Client: The target is a bacterial BrnT family toxin: MDDGSFQWDGDKAARNVAVHGITFETARSVFRDPFALEWTDTREAYGEERYVILGMVENRLLYVVYTLRGEAIRIISARGAEPQERRRYHDDNA

The starting nanobody, numbered sequentially along its chain, is: EVQLVESGGGVVQPGGSLRLSCAASGFTFRHYAMSWVRQAPGKGPEWVSSIRIAANIKLYADSVKGRFTISRDNSKNTLYLQMNSLRPEDTALYYCAKEQGRRRPFDYSSQGTLVTVSS

Co-folded model of the target and the binder:
């Protein structure tokens, strides 16, 4: 999928639903959370910078990994936040 | 050390325009979301706008939507706020912030830039 602002691999999106129950369509809304936390994902070494955004979508806290392709956001994975990540979101926003 | 220096404020008539700039240093600018916050006389800080690491993702307070535009130039380490159709209630000290996830970053080490809209 590529609409000029967001893009993703269709097979990765399908696997993400199968594994995490989260569509990349839903995940794109995470960027609208004014309280979202973002940082560089240093665990990855694919020769491009990857970022994490942790934010709320419809009362669910999502952990979304993405990269930038020009001006577009390429979503790589999306899952529900783990307890430690949920604590970080609330602590950093307290 | 992180430094943020705002400029571009001034006195304008209602309906006028101003462009604010925020020069950033001491950190890797492109790796951070950036925000504008303003504080009117006698009031608490008010979040105005944010721009994500992905510069095409821009967020606005309802009070400024359609009138203000946030942007960034990562090559110049500079954040901008274009303010159009200014109203007297936009009068405030405007600050930029290198924060995300901290209650609309109200912890400022800069002096800000003053915008006065007088009718």
């Amino acid at each position: 999928m590529d609409d000029g602002s967001f893009q993703w691999d269709g097979d990765k999106a399908a696997r993400n639903v199968a594994v995490h129950g989260i569509t990349f369509e839903t995940a794109r809304s995470v960027f609208r959370d004014p309280f979202a936390l973002e940082w560089t994902d240093t665990r990855e070494a694919y020769g491009e910078e990857r970022y994490v955004i942790l934010g709320m979508v419809e009362n669910r806290l999502l952990y979304v990994v993405y990269t930038l392709r020009g001006e577009a956001i390429r979503i790589i994975s999306a899952r529900g936040a783990e307890p430690q990540e949920r604590r970080r979101y609330h602590d950093d926003n307290a | 050390e992180v430094q943020l220096v705002e400029s571009g404020g001034g006195v304008v008539q209602p309906g006028g325009s101003l462009r604010l700039s925020c020069a950033a240093s001491g950190f890797t600018f492109r790796h951070y979301a950036m925000s504008w916050v303003r504080q009117a006389p006698g009031k608490g800080p008010e979040w105005v706008s944010s721009i994500r690491i992905a510069a095409n993702i821009k967020l606005y307070a309802d009070s400024v939507k359609g009138r203000f535009t946030i942007s960034r130039d990562n090559s110049k380490n500079t954040l901008y706020l274009q303010m159009n159709s200014l109203r007297p209630e936009d009068t405030a000290l405007y600050y930029c912030a290198k924060e995300q996830g901290r209650r609309r970053p109200f912890d400022y080490s800069s002096q800000g830039t003053l915008v006065t809209v007088s009718s």

Consultant: Every structure and binding effect discussed here is a prediction, and none has been measured.

Client: What happens in the first trial, with glutamine in place of the binder's Arg52, leucine in place of Ile53 and phenylalanine in place of Gly101?

Consultant: Computed binding goes down. Gln52 keeps a hydrogen bond to the target's Phe31 backbone but loses arginine's bond to Asp33 and salt bridge with Glu38. Leu53 lies against target Leu68 and Ile73 instead of Glu38 and Tyr51, and Phe101 meets target Phe35. The whole binder shifts, and no single substitution can be blamed.

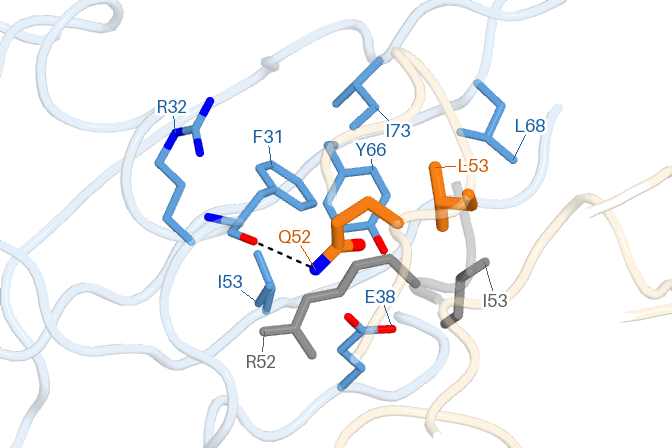
Glutamine in place of Arg52 and leucine in place of Ile53 near target Phe31, Glu38 and Leu68, with old side chains gray, new ones orange and target residues blue. The close-ups each come from a single predicted structure, whose polar contacts are dashed; a bond that most other predictions lack is treated as absent in the text.

Client: What about isoleucine in place of Phe29?

Consultant: The design ranks about level with the start, which remains the running best. Neither side chain makes lasting contact with the target.

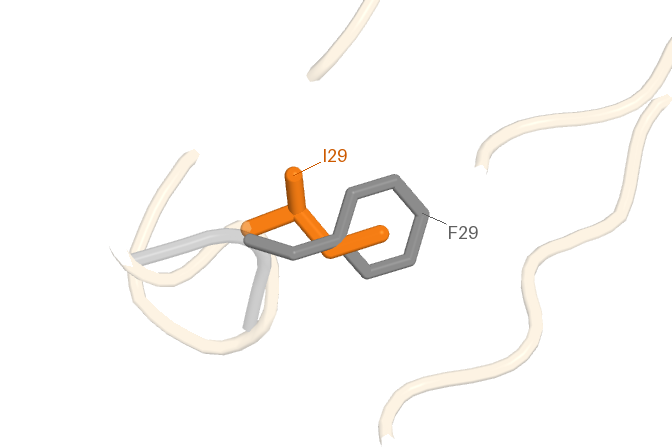
Isoleucine in place of the binder's Phe29.

Client: And valine in place of Pro105?

Consultant: Computed binding is essentially unchanged, so proline stays. Neither residue engages the target, and proline's rigid ring seems dispensable.

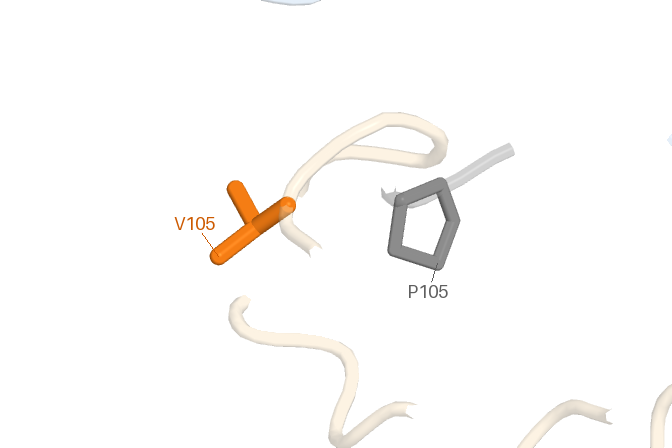
Valine in place of Pro105, with the old binder overlaid on the new pose.

Client: How does phenylalanine in place of Arg52 fare?

Consultant: It is predicted to destabilize the complex. The ring rests against the target's Phe31, Glu38 and Ile53, but cannot reproduce arginine's salt bridge or its hydrogen bonds to the target backbone. Filling this space is apparently not enough without those polar interactions.

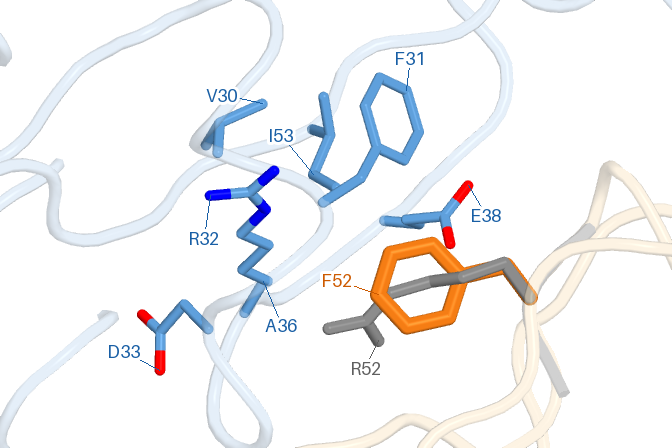
Phenylalanine in place of Arg52, beside target Phe31, Asp33, Glu38 and Ile53.

Client: What does valine in place of Ala54 do?

Consultant: Computed binding drops sharply. Alanine's methyl group sits against target Ile73, whereas the valine design has no reliably modelled binding position. A branched side chain may be too bulky here, although there are no new contacts to confirm that.

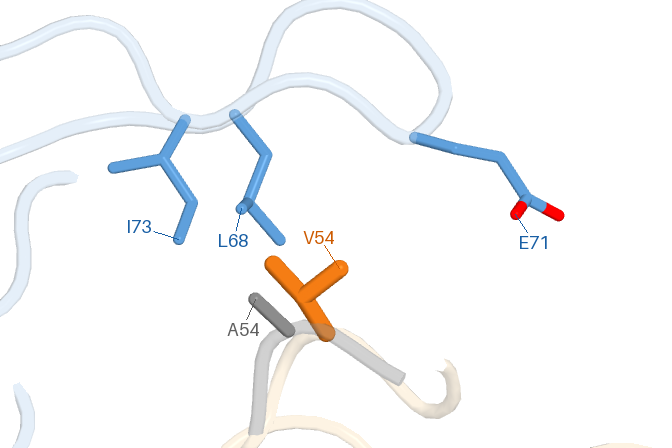
Valine in place of Ala54, with target Leu68, Glu71 and Ile73.

Client: And threonine in place of Asn56?

Consultant: The predicted effect is positive, and this becomes the running best. Asparagine hydrogen-bonds to the backbone of target Glu71, while threonine simply rests against that residue. The contacts do not explain why this trade helps.

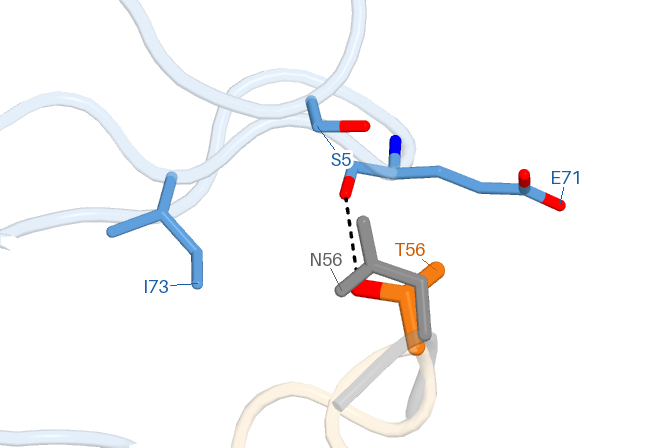
Threonine in place of Asn56, near target Ser5, Glu71 and Ile73.

Client: What follows from leucine in place of the binder's Ile53?

Consultant: The design ranks far lower. Isoleucine fits against target Glu38 and Tyr51, and its backbone hydrogen-bonds to Glu38. With leucine, no trustworthy arrangement of the complex emerges. The two residues are the same size, so the position of the branch probably matters.

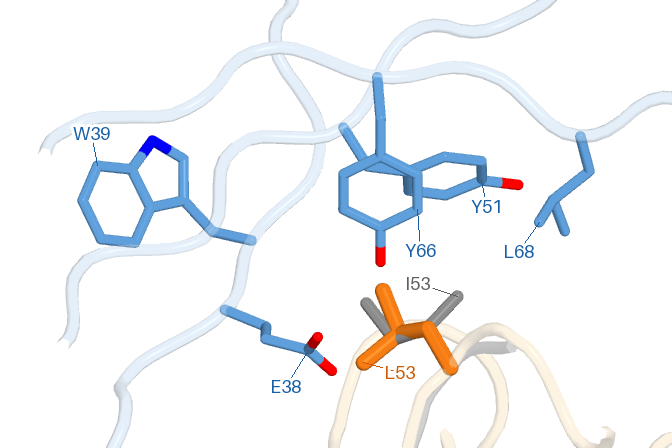
Leucine in place of binder Ile53, with target Glu38, Tyr51 and Tyr66.

Client: How about lysine in place of Arg30, phenylalanine in place of Ile57 and arginine in place of Lys58?

Consultant: Together they are predicted to diminish binding greatly. Lys30 preserves the salt bridge to target Glu49, and Phe57 adds target Phe6 to the existing contacts with Phe31 and Ile73. Arg58 gives up a marginal touch on target Arg32, and binder His31 loses target Thr40. These modest changes leave so large a drop unexplained.

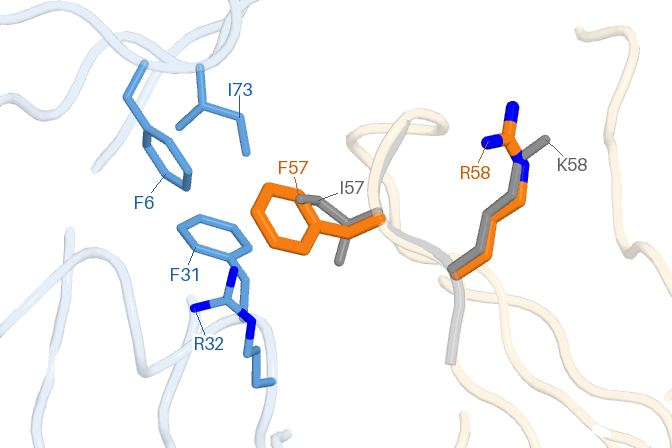
Phenylalanine in place of Ile57 and arginine in place of Lys58, near target Phe6, Phe31, Arg32 and Ile73.

Client: What comes of glutamate in place of Ala55?

Consultant: The predicted effect is neutral, and the running best stands. Neither residue holds a contact with the target, which may be why the added charge is tolerated.

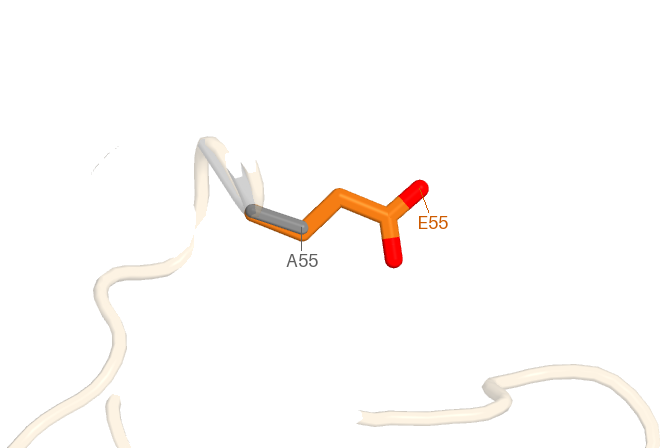
Glutamate in place of the binder's Ala55.

Client: And serine in place of Thr28, lysine in place of Arg30 and tyrosine in place of Leu59?

Consultant: Computed binding goes up, and all three are carried forward. Position 28 stays out of contact, and Lys30 keeps the bridge to target Glu49. Where leucine leans on target Arg32 and Pro34, tyrosine lies against Asp33 and Pro34 and hydrogen-bonds to the Phe31 backbone. Binder Arg52 exchanges its bond to that backbone for bonds to those of target Pro34 and Ala36. Tyrosine plausibly reorganizes this network, but the trial does not isolate it.

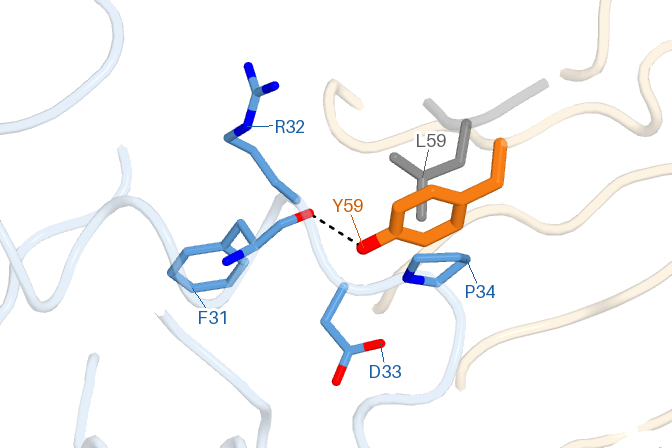
Tyrosine in place of Leu59, alongside target Phe31, Arg32, Asp33 and Pro34.

Client: What is the result of glycine in place of Arg52?

Consultant: It ranks lower than the running best. With no side chain, glycine only grazes target Glu38, giving up that salt bridge and the hydrogen bonds to the target backbone at Asp33, Pro34 and Ala36. Binder Lys30 also loses its bridge to target Glu49.

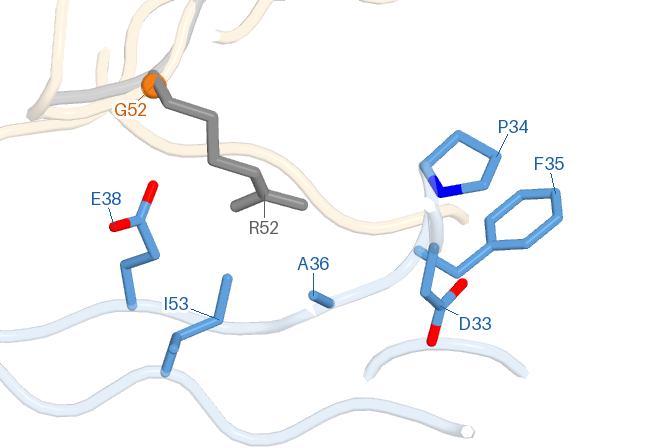
Glycine in place of Arg52, near target Asp33, Pro34, Ala36 and Glu38.

Client: What about valine in place of Tyr59, tyrosine in place of Arg103 and methionine in place of Arg104?

Consultant: The predicted effect is strongly negative. Val59 keeps only the contact with target Pro34, and binder Arg52 loses its bonds to target Pro34 and Ala36. Positions 103 and 104 have little or no contact before or after, so losing Tyr59 is the likeliest cause, though an unproven one.

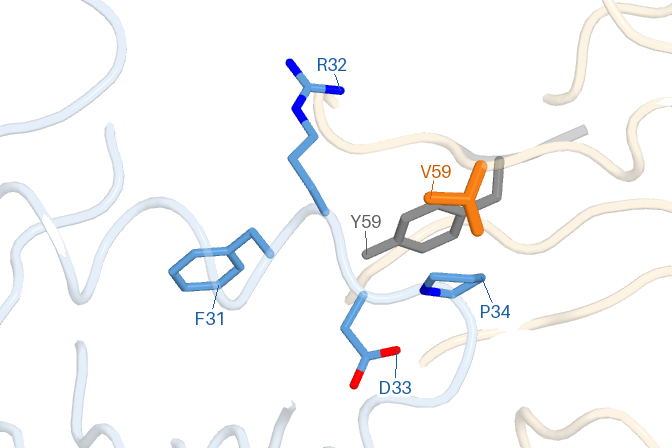
Valine in place of Tyr59, beside target Phe31, Asp33 and Pro34.

Client: How does the binder fare with arginine in place of Ile53, tyrosine in place of Ile57 and tyrosine in place of Arg103?

Consultant: It ranks much lower. Binder Ile53 normally meets target Glu38 and Tyr51, Ile57 meets target Phe31 and Ile73, and Arg103 has no stable partner. The variant cannot be placed on the target with confidence, so crowding by the larger, more polar replacements for isoleucine is only a guess.

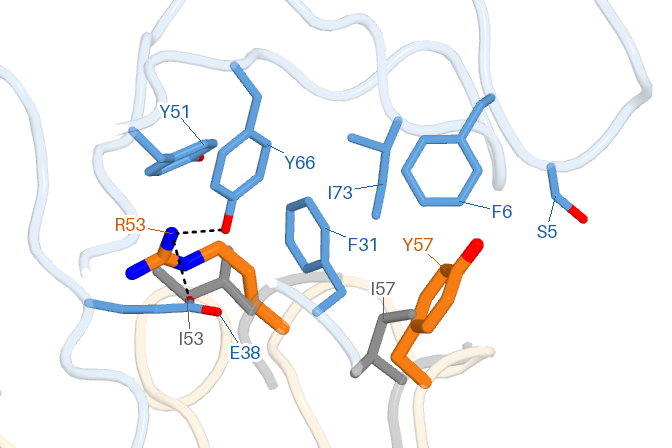
Arginine in place of Ile53 and tyrosine in place of Ile57, with target Phe31, Glu38, Tyr51 and Ile73.

Client: And tryptophan in place of Ala54?

Consultant: That is predicted to destabilize the complex severely. As with valine, alanine's contact with target Ile73 gives way to a complex too uncertain to interpret. A site suited to a methyl group probably cannot house a double ring.

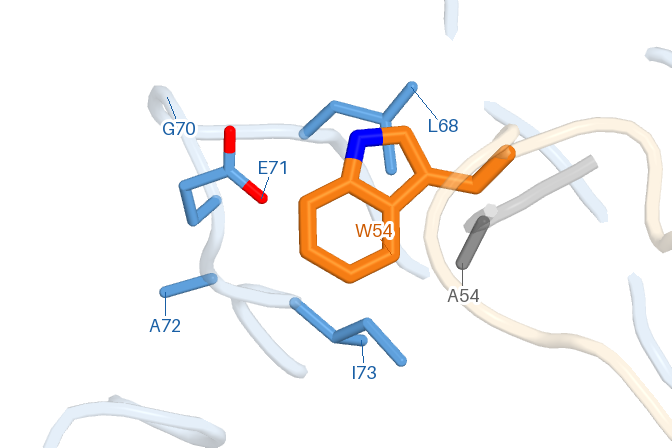
Tryptophan in place of Ala54, near target Leu68, Glu71 and Ile73.

Client: What does leucine in place of binder Ile53 do in the current running best?

Consultant: Computed binding goes down. This time leucine does settle against target Glu38 and Tyr51, but the hydrogen bond from the binder backbone to Glu38 disappears. Isoleucine's branch close to the main chain may help hold that backbone in position.

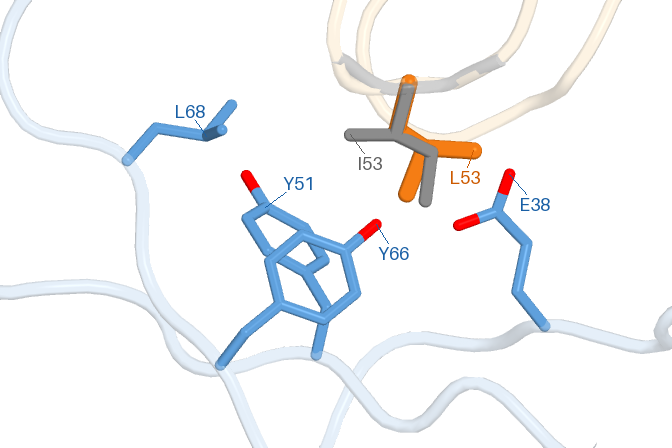
Leucine in place of binder Ile53, beside target Glu38, Tyr51, Tyr66 and Leu68.

Client: How about leucine in place of Ala54?

Consultant: It is predicted to diminish binding markedly. Leucine reaches target Leu68 and Glu71 as well as Ile73, and new contacts appear elsewhere. However, binder Lys30 and His31 lose their polar links to target Glu49, and His31 leaves target Thr40. The extra bulk seems to push the binder out of its seat, which would also fit the valine and tryptophan results.

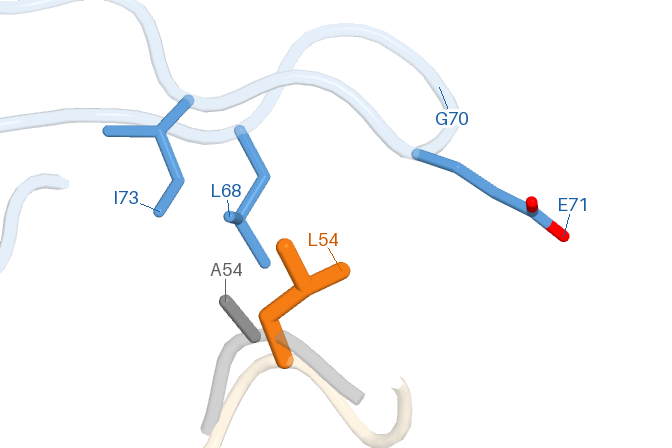
Leucine in place of Ala54, with target Leu68, Gly70, Glu71 and Ile73.

Client: What happens with glutamate in place of Ala55, valine in place of Gln100 and valine in place of Pro105?

Consultant: The combination is predicted to boost binding and becomes the running best. Neither valine holds a target contact, Gln100's faint touch on target Glu38 is gone, and Glu55 sits near the like charge of target Glu71, normally a drawback. The gain may be indirect, since binder Arg102 now hydrogen-bonds to the target's Phe35 backbone and rests on its Leu37. Glu55 and Val105 are each neutral alone in earlier designs, but that does not establish Val100 as the cause.

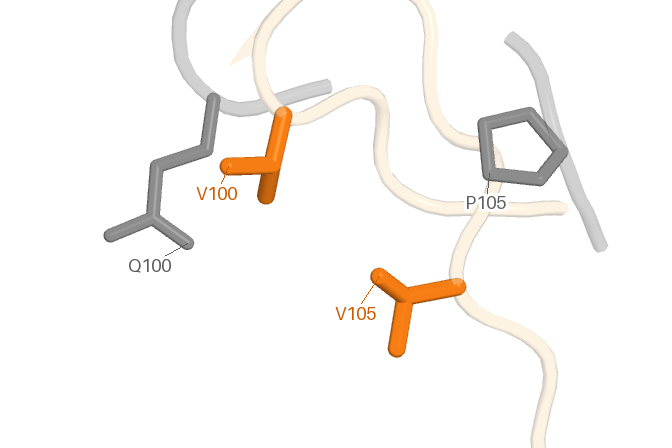
Valine in place of Gln100 and valine in place of Pro105 in the binder.

Client: And methionine in place of Ile57?

Consultant: The predicted effect is negative. Methionine retains the contacts with target Phe31 and Ile73 and adds Phe6, while binder Tyr59 stops resting on target Asp33. This hydrophobic patch may prefer a compact, branched side chain to one with longer reach.

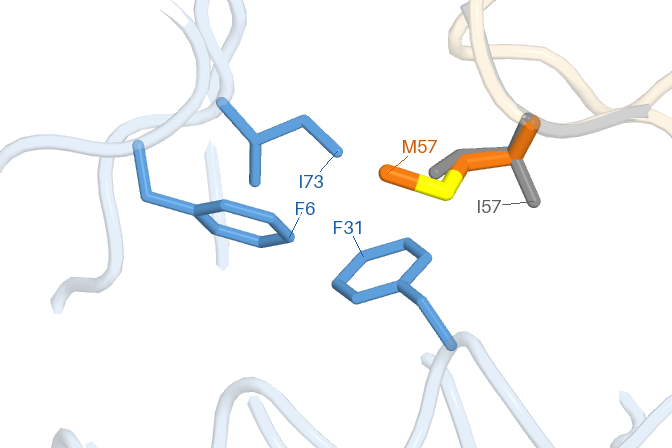
Methionine in place of Ile57, among target Phe6, Phe31 and Ile73.

Client: What does methionine in place of Tyr59 do?

Consultant: Computed binding falls steeply. Methionine touches target Pro34 but lacks tyrosine's hydrogen bonds to the Phe31 and Asp33 backbones. Binder Arg52 again loses its bonds to target Pro34 and Ala36. Because this substitution comes alone, it supports the idea that Tyr59 both grips the target and helps position Arg52.

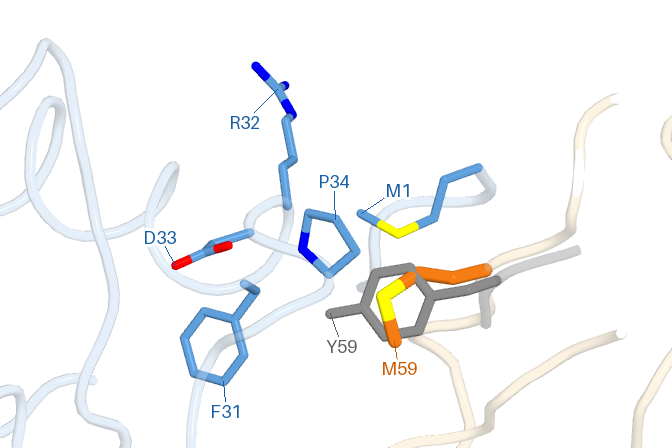
Methionine in place of Tyr59, near target Phe31, Arg32, Asp33 and Pro34.

Client: Which design is best overall?

Consultant: It carries Ser28, Lys30, Glu55, Thr56, Tyr59, Val100 and Val105. It ranks far higher than the start, and its interface is predicted with confidence.

Its sequence is: EVQLVESGGGVVQPGGSLRLSCAASGFSFKHYAMSWVRQAPGKGPEWVSSIRIAETIKYYADSVKGRFTISRDNSKNTLYLQMNSLRPEDTALYYCAKEVGRRRVFDYSSQGTLVTVSS

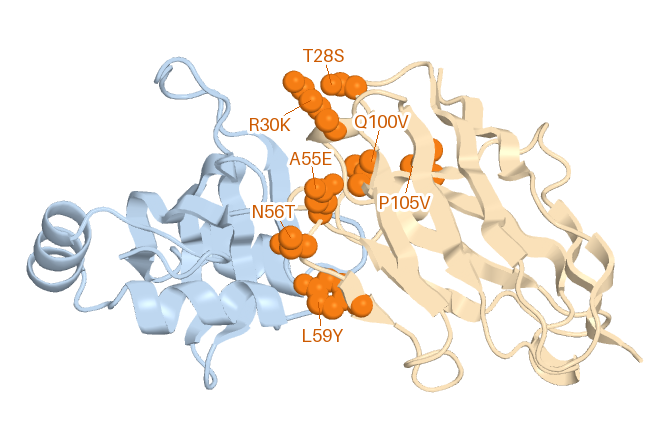
The whole final complex, with the target pale blue, the binder pale orange and side chains that differ from the start as orange spheres.

Client: So what does this target want from a binder?

Consultant: The predictions favor arginine at binder position 52 and tyrosine at 59. Together they hydrogen-bond to the target backbone between Phe31 and Ala36, while the arginine pairs with target Glu38. Beside them, the preference is for closely fitted nonpolar side chains: isoleucine at 53 against target Glu38 and Tyr51, alanine at 54 against target Ile73, and isoleucine at 57 against target Phe31 and Ile73.

Around this core, a positive residue at binder position 30 joins His31 in engaging target Glu49, and binder Arg102 bonds to the target backbone at Phe35 and Tyr89. Threonine is favored over asparagine at 56, for unclear reasons, while positions 29, 55 and 105 tolerate the substitutions tried.

The predictions argue against enlarging binder Ala54, reshaping the isoleucines at 53 and 57, or removing the hydrogen-bonding groups at 52 and 59, even when the replacement touches more of the target.